Antibody design against aspartate 1-decarboxylase

The target is aspartate 1-decarboxylase: MRIMLKSKIHRATVTEANVNYIGSITVDKVLMEKADILPGEKVMVVDNTNGNRLETYVLEGEENSGVICMNGGSAHLVNSGDLITLLAFEVTDEIKEPKKIIVDENNKFLKYL

The starting antibody Fv is: VH: EVQLVESGGGLVQPGGSLRLSCAASGFDFKLYDMHWVRQAPGKGLEWVGLIRAKTGKTIYDPKFQDRATISADNSKNTAYLQMNSLRAEDTAVYYCARSKALALLYWGQGTLVTVSS VL: DIQMTQSPSSLSASVGDRVTITCRASRDEEFFSNWYQQKPGKAPKVLIYYNDDLSEGVPSRFSGSGSGTDYTLTISSLQPEDFATYYCLQDFGYPYTFGQGTKVEIK

Predicted starting complex, target first:
């Protein structure tokens, strides 16, 4: 069994970072659907602005809000306004095409990669 | 129609400063990033930085970060580039550009800055 | 920073020729390349954005593609108005970086 890339949200902008919430990342529902990411799914967050990396789980955000909110401990590593990439993986031996998306500066779906 | 008009170019002495304006029209200015790009005579294009008009957030190419300041006045739909400690190498046409979904799709005609003794 | 190495730096071609210009990124980031045309004394004009999307009003003889670190602009049948300098741009991260340009001249 191999760990294979399943989903990628490329160059999203963090809209809020709240250290006082339970650790997670809140993501606009439309982006989750486009990238095949389910609520509670584990993701790696790569901060393209500062180079930090972390793992967390996804909470569903309001549809079409553009929300990308770092919650809890993740907010210590990733600041509001940073560019991030979200990666999701699956355990599989199949070669499948991952769902990779890029978003605009307002976190609206732009294009499949 | 999106229009971007740069102004404020001209002759500047070494060690001096420039302050360029980019007057924008035909779109809701505060919703977009405004970029500055320059081109020395006979040379390629060089990205200087951007401002996100909604938040005032700026990002610069590190080579300019110590001496460039990008700002915006949302009430005037205008972005500005201030550069200090100018040298001959800063002689260039300075363009402003507006991104749409990251890509630099709309460009002004540019304003020439000449740095000469 | 991501460097974009554009090749060739110049080329000579005849009307009707197929022209291919490449950009190679210093890292494989699976990003978009954008392509610009610039004529002397004029601002750059976008031809292609997001690798392969044709900008409004750009003739269909222009096309773009990209894979891994390699991105291309193709002009299928060169026209007299296509003699210009062409630039690629990566915009997936900051700072934005341009290729050094390719001058297309009449043979």
């Amino acid at each position: 069994m191999r760990i294979m890339l399943k989903s990628k949200i490329h160059r999203a902008t963090v809209t809020e970072a709240n250290v006082n919430y339970i650790g997670s990342i809140t993501v606009d529902k439309v982006l989750m659907e486009k990238a095949d990411i389910l609520p509670g799914e584990k993701v790696m967050v790569v901060d393209n602005t500062n180079g930090n990396r972390l793992e967390t789980y996804v909470l569903e955000g309001e549809e079409n809000s553009g929300v990308i909110c770092m919650n809890g401990g993740s907010a210590h590593l990733v600041n509001s306004g940073d560019l991030i990439t979200l990666l999701a993986f699956e355990v599989t031996d199949e070669i499948k095409e991952p769902k990779k998306i890029i978003v605009d500066e307002n976190n609206k779906f732009l294009k499949y990669l | 129609e999106v229009q971007l008009v740069e102004s404020g170019g001209g002759l500047v002495q070494p060690g001096g400063s420039l302050r360029l304006s980019c007057a924008a029209s035909g779109f809701d200015f505060k919703l977009y990033d405004m970029h500055w790009v320059r081109q020395a005579p006979g040379k390629g294009l060089e990205w200087v930085g951007l401002i996100r008009a909604k938040t005032g957030k700026t990002i610069y190419d590190p080579k300019f970060q110590d001496r460039a300041t990008i700002s915006a006045d949302n009430s005037k739909n205008t972005a500005y580039l201030q550069m200090n400690s100018l040298r001959a190498e800063d002689t260039a046409v300075y363009y402003c550009a507006r991104s749409k979904a990251l890509a630099l799709l709309y460009w002004g005609q540019g304003t020439l800055v000449t740095v000469s003794s | 920073d991501i460097q974009m190495t554009q090749s060739p730096s110049s080329l000579s071609a005849s009307v009707g020729d197929r022209v291919t210009i490449t950009c190679r990124a210093s890292r494989d980031e699976e990003f978009f390349s954008n392509w610009y045309q610039q004529k002397p004394g004029k601002a750059p004009k976008v031809l292609i954005y997001y690798n392969d999307d044709l900008s409004e009003g750009v003739p269909s003889r222009f096309s773009g593609s990209g894979s891994g670190t390699d991105y291309t602009l193709t002009i299928s049948s060169l026209q007299p108005e296509d003699f210009a300098t062409y630039y690629c741009l990566q915009d997936f991260g900051y700072p934005y970086t341009f290729g050094q340009g390719t001058k297309v001249e009449i043979k």

Every structure and binding outcome here is a prediction, with no experimental measurement behind it.

The first design is L:Y50W/G93F (H: and L: mark the binder's heavy and light chains, target residues have no prefix, and each chain is numbered sequentially). L:Y50 rests against L110 and K111, while L:G93 grazes R11. If the binder takes on these mutations, its engagement will likely be impaired. No reliable pose emerges, perhaps because one or both larger side chains crowd the interface. The starting Fv remains the parent sequence, the best so far, on which the next design is built.

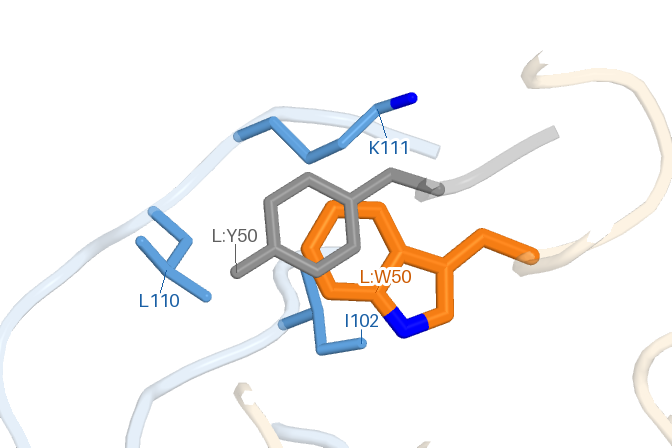
L:Y50W near I102, L110 and K111, with the old side chain gray, the new one orange and target residues blue. Only one of the repeated predictions is pictured each time, with dashes for its possible hydrogen bonds; the discussion ignores those that don't recur across predictions.

L:Y94T replaces a ring that lies against L83. Predicted binding after this mutation is weaker, and it is dropped. The complex cannot be modeled confidently; threonine may be too short to cover the leucine.

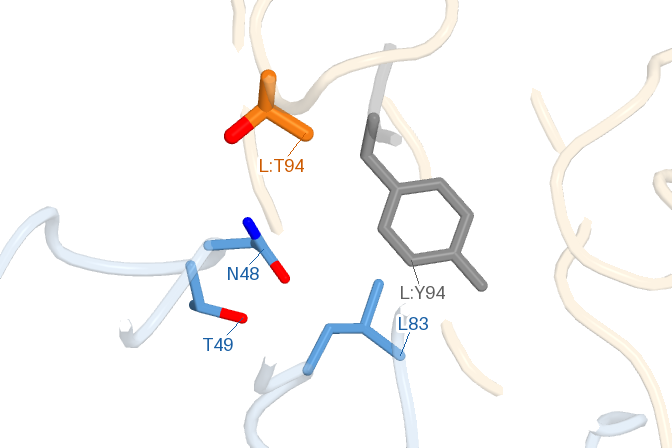
L:Y94T with N48, T49 and L83.

Next comes H:K100R with L:E30L/F31A. H:K100 brushes E105, L:E30 forms salt bridges with the target's K8 and K100, and L:F31 has no stable contact. The set is predicted to underperform the parent sequence. Its placement is uncertain, and losing the carboxylate is a plausible cause, though not an isolated one.

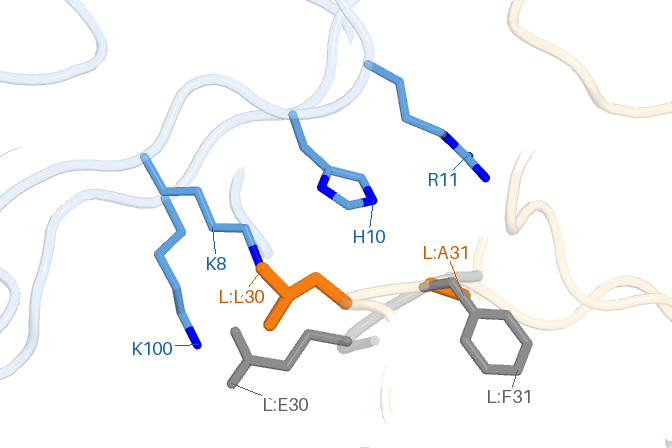
L:E30L/F31A laid onto the parent's pose, with the target's K8, H10, R11 and K100.

H:L102E is paired with L:E29Q. H:L102 contacts I102 and makes a backbone hydrogen bond to E105, while L:E29 skims H10. Modeling suggests that the binder loses affinity. No dependable pose results, possibly because a charge is costly to bury against isoleucine.

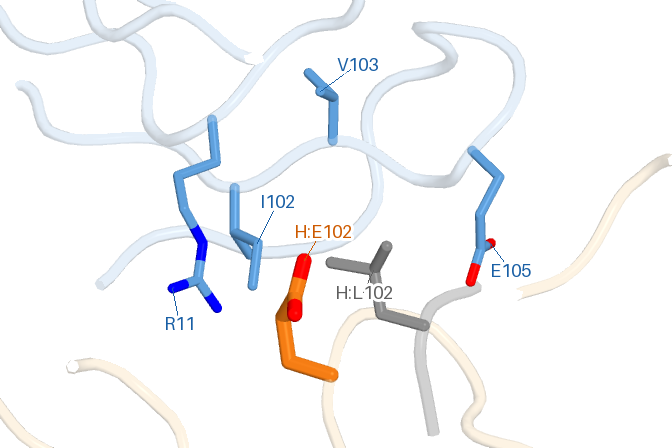
H:L102E with R11, I102, V103 and E105.

H:S99E changes a CDR-H3 serine that only just reaches E105. With this mutation, engagement will likely be enhanced. The glutamate forms a salt bridge with R11, which probably explains the gain. Elsewhere, L:F92 gains contacts with H10 and N48, and H:D33 no longer sits close to the like-charged E105. This becomes the parent sequence.

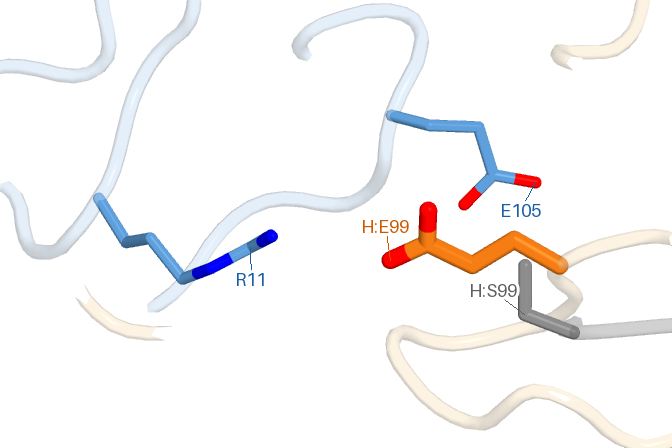
H:S99E with R11 and E105.

L:D91N alters a residue whose backbone hydrogen-bonds to R11. Computed binding is stronger, and the mutation is kept. Asparagine preserves that bond, while backbone bonds appear from H:L102 to E105 and from L:E30 to H10. With H:E99 available to pair with R11, a neutral amide may suit this spot better than another acid.

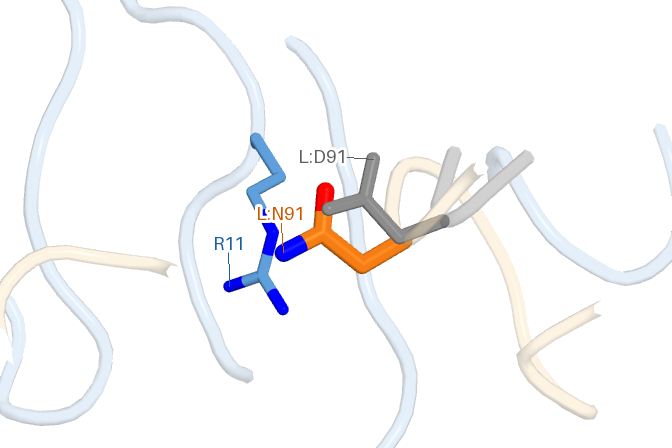
L:D91N with R11.

In H:T58I/E99S with L:F31D, only H:E99 starts with a steady contact, lying against E105 despite their like charges. The combination is expected to underperform the parent sequence. The restored serine hydrogen-bonds to E105, but the backbone bonds from H:A101 to E105 and L:E30 to H10 disappear. Undoing the earlier glutamate mutation is the likeliest cause.

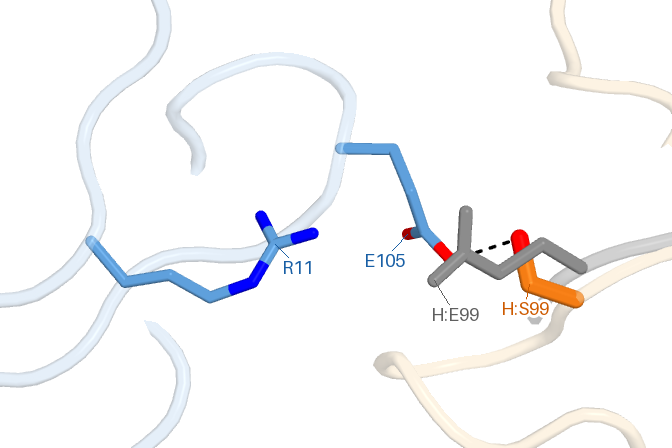
H:E99S with R11 and E105.

H:K100E reverses the charge of a residue that grazes E105. Modeling suggests that the binder retains about the same affinity, so the parent sequence stays. Glutamate makes equally marginal contact, which may be why charge matters little here.

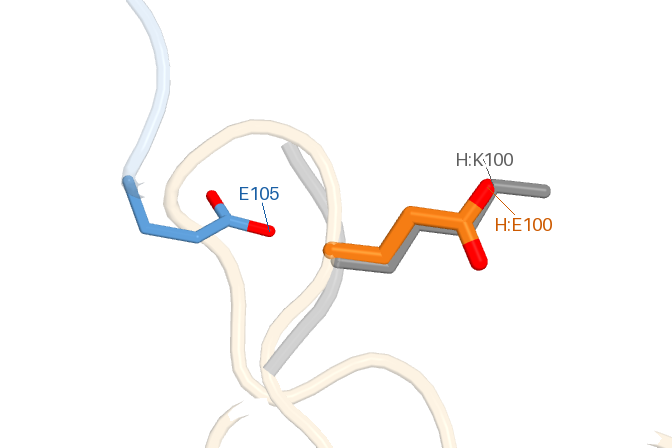
H:K100E with E105.

L:F32D/G93A changes a phenylalanine resting on I102 and a glycine that brushes L83. If the binder takes on both, engagement will likely be enhanced. L:D32 lightly touches H10 and I102, L:A93 sits against N48, and L:D52 gains a salt bridge to K111. The added methyl may fill a gap, though either mutation could be responsible. Both are carried forward.

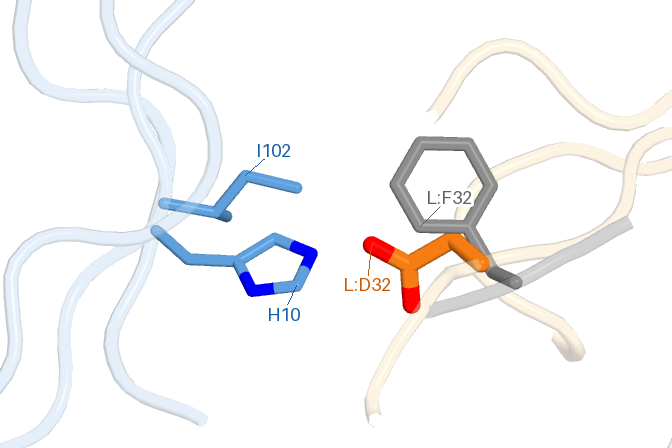
L:F32D with H10 and I102.

L:N51A trims a CDR-L2 residue with no lasting target contact. Predicted binding is essentially the same, and the mutation is not kept. Alanine makes no steady contact either, consistent with a position outside the interface.

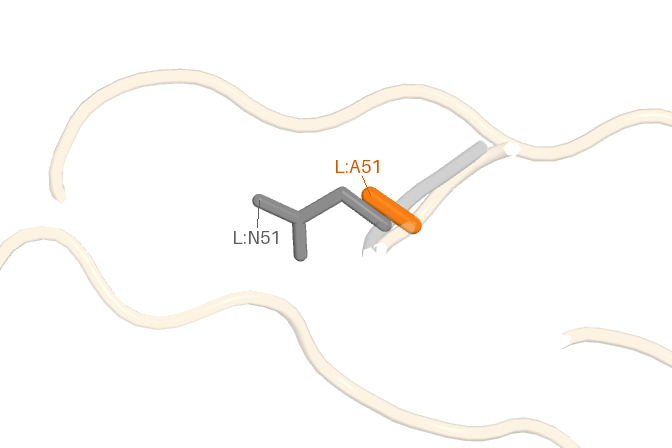
L:N51A, with no target residue close enough to draw.

H:D33T removes a CDR-H1 acid at the fringe of E105. This design roughly matches the parent sequence in predicted binding and does not replace it. Threonine remains just as peripheral, so there is presumably little repulsion left to relieve.

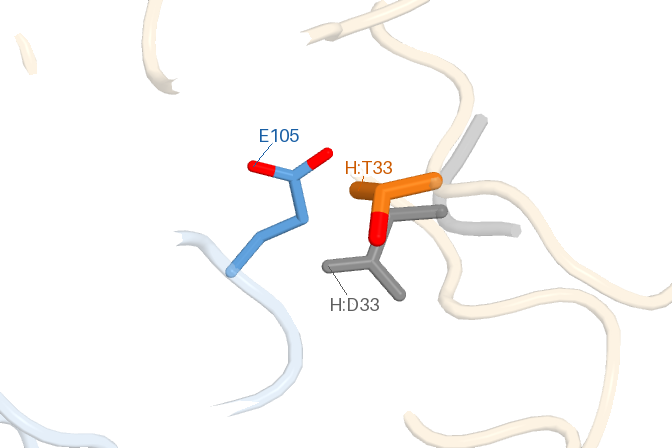
H:D33T with E105.

H:R52W comes with L:E30T/F31W. H:R52 hydrogen-bonds to the G81 backbone, L:E30 pairs with the target's K8 and K100 and makes a backbone bond to H10, and L:F31 skims H10. Modeling suggests a large loss of affinity. No trustworthy pose is found. Lost polar contacts and the bulky tryptophans could each contribute.

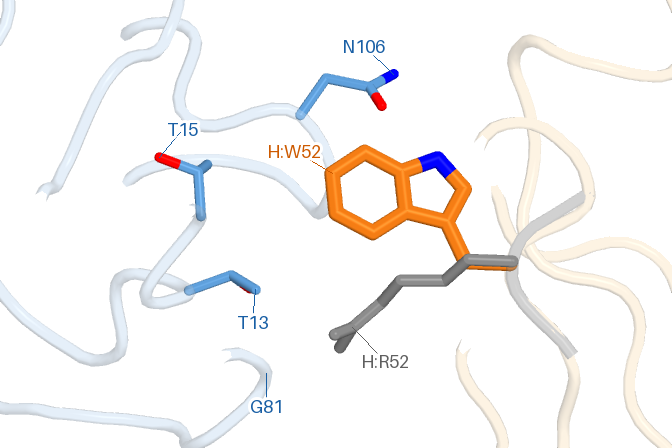
H:R52W laid onto the parent's pose, with T13, T15, G81 and N106.

L:A93P changes the CDR-L3 alanine lying against N48. With this mutation, engagement will likely be severely impaired. Proline only grazes N48 and L83, and hydrogen bonds vanish from L:R27 and L:F92 to N48 and from L:Y94 to T49. Its ring restricts the backbone and removes the amide hydrogen, probably distorting a loop that binds through its main chain.

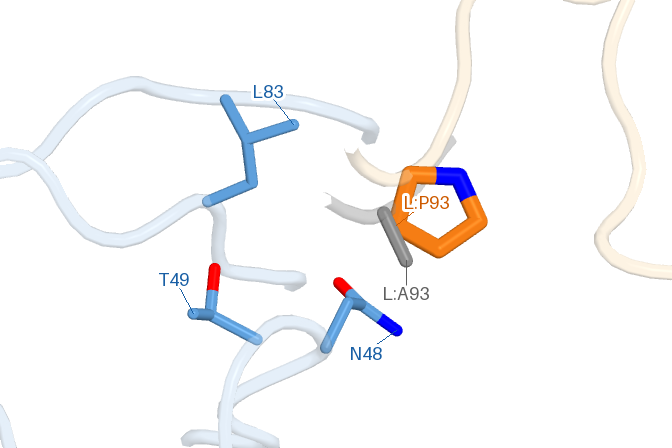
L:A93P with N48, T49 and L83.

The next design is H:D33T/T55I/K57V. H:D33 brushes E105, H:T55 has no stable contact, and H:K57 hydrogen-bonds to the S80 backbone. Predicted binding is stronger, making this the parent sequence. H:I55 now rests on T15 and H:V57 on S80 and G81, while H:T33 stays marginal. Since H:D33T alone changes little, the gain probably comes from the branched CDR-H2 side chains covering this uncharged patch.

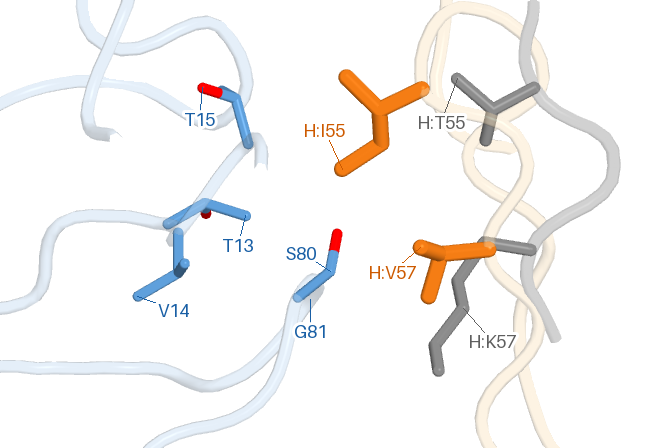
H:T55I/K57V with T13, V14, T15, S80 and G81.

H:R52I/K54P/E99Q replaces three charged residues. H:R52 lies against T13, near the like-charged R11; H:K54 grazes N106; and H:E99 pairs with R11 while touching E105. The set is predicted to underperform the parent sequence. H:I52 scarcely reaches T13 and G81, H:P54 has no steady contact, and H:Q99 keeps its E105 contact without the salt bridge. That missing charge pair may account for part of the loss.

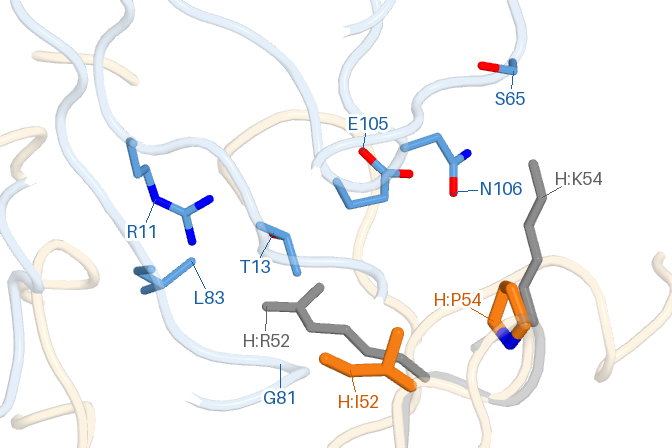
H:R52I/K54P with surrounding target residues, including R11, T13, G81 and N106.

H:E99Y is combined with L:R27H/D32E. H:E99 pairs with R11, L:R27 bonds to the N48 backbone, and L:D32 hydrogen-bonds to H10 and touches I102. Modeling suggests that the binder loses affinity. H:Y99 rests on E105 and L:E32 on I102, while L:H27 loses steady contact. All three positions give up their polar interactions, and any of them could explain the decline.

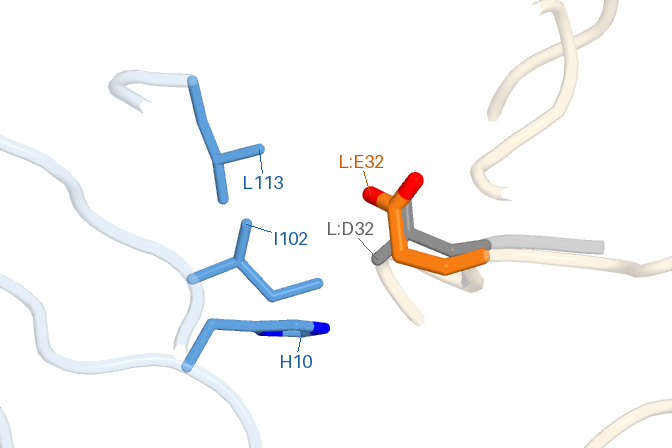
L:D32E with H10, I102 and L113.

H:I55F accompanies L:Y94K. H:I55 contacts T15, while L:Y94 covers L83 and hydrogen-bonds with T49 and G81. If the binder takes on both, engagement will likely be greatly impaired. No reliable pose is obtained. As with L:Y94T, losing the ring is a reasonable suspect, although phenylalanine may also crowd T15.

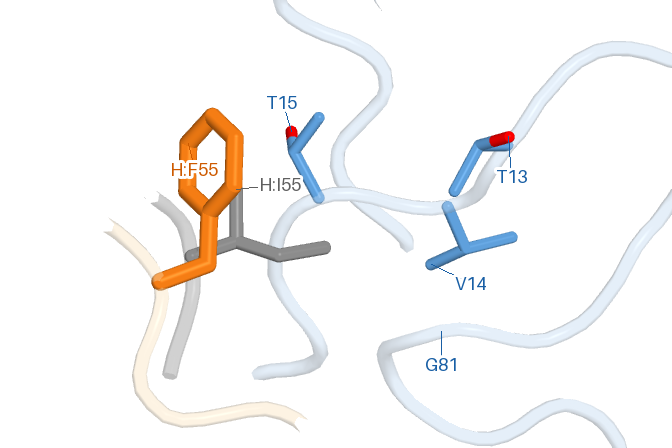
H:I55F laid onto the parent's pose, with T13, V14, T15 and G81.

H:K100E is tried with L:E29I/Y96F. H:K100 skims E105, L:E29 has no stable contact, and L:Y96 hydrogen-bonds to R11. Computed binding is stronger, and all three mutations are kept. L:F96 now lies against L83, H:E100 remains marginal, and L:I29 makes no steady contact. Elsewhere, L:E30 and L:D32 settle against H10, and L:Y50 against I102. Better nonpolar packing may outweigh the lost hydrogen bond, but L:Y96F is never tested alone.

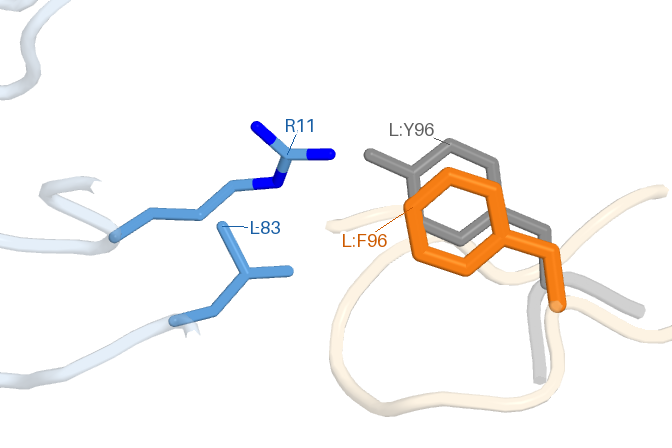
L:Y96F with R11 and L83.

The best design overall carries H:D33T/T55I/K57V/S99E/K100E and L:E29I/F32D/D91N/G93A/Y96F. It has a confidently modeled interface and is predicted to bind far better than the starting Fv.

Its sequence is: VH: EVQLVESGGGLVQPGGSLRLSCAASGFDFKLYTMHWVRQAPGKGLEWVGLIRAKIGVTIYDPKFQDRATISADNSKNTAYLQMNSLRAEDTAVYYCAREEALALLYWGQGTLVTVSS VL: DIQMTQSPSSLSASVGDRVTITCRASRDIEFDSNWYQQKPGKAPKVLIYYNDDLSEGVPSRFSGSGSGTDYTLTISSLQPEDFATYYCLQNFAYPFTFGQGTKVEIK

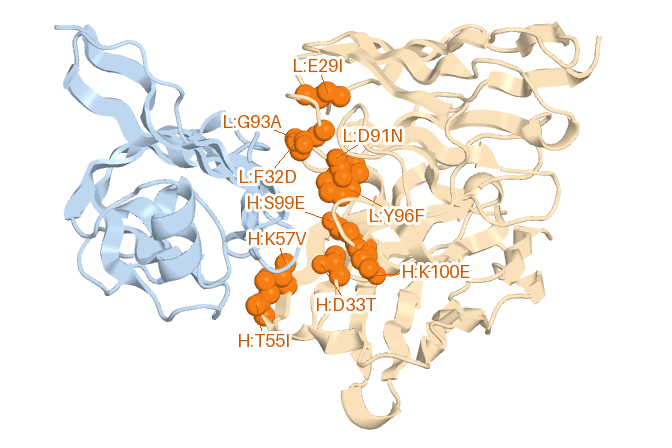
The final complex, with the target pale blue, the binder pale orange and side chains that differ from the start as orange spheres.

Against this target, the predictions favor glutamate at H:99 to pair with R11, and neutral asparagine at L:91 beside the same arginine. They also favor tyrosine at L:94 over L83. Each of these preferences is supported by a single mutation.

With less certainty, since the evidence comes from combined mutations, they favor phenylalanine at L:96 against L83, leucine at H:102 and tyrosine at L:50 against the surface around I102, and branched nonpolar residues at H:55 and H:57 over T15, S80 and G81. The same goes for an acid at L:30 near K8, aspartate at L:32 near H10, and a small alanine at L:93, where the neighboring backbone bonds to N48 and T49.

The predictions argue against proline at L:93, removing the ring at L:94 or the acids at H:99 and L:30, and probably burying a charge at H:102. The designs that add tryptophan also fare poorly, while the single mutations at the peripheral H:33, H:100 and L:51 make little predicted difference.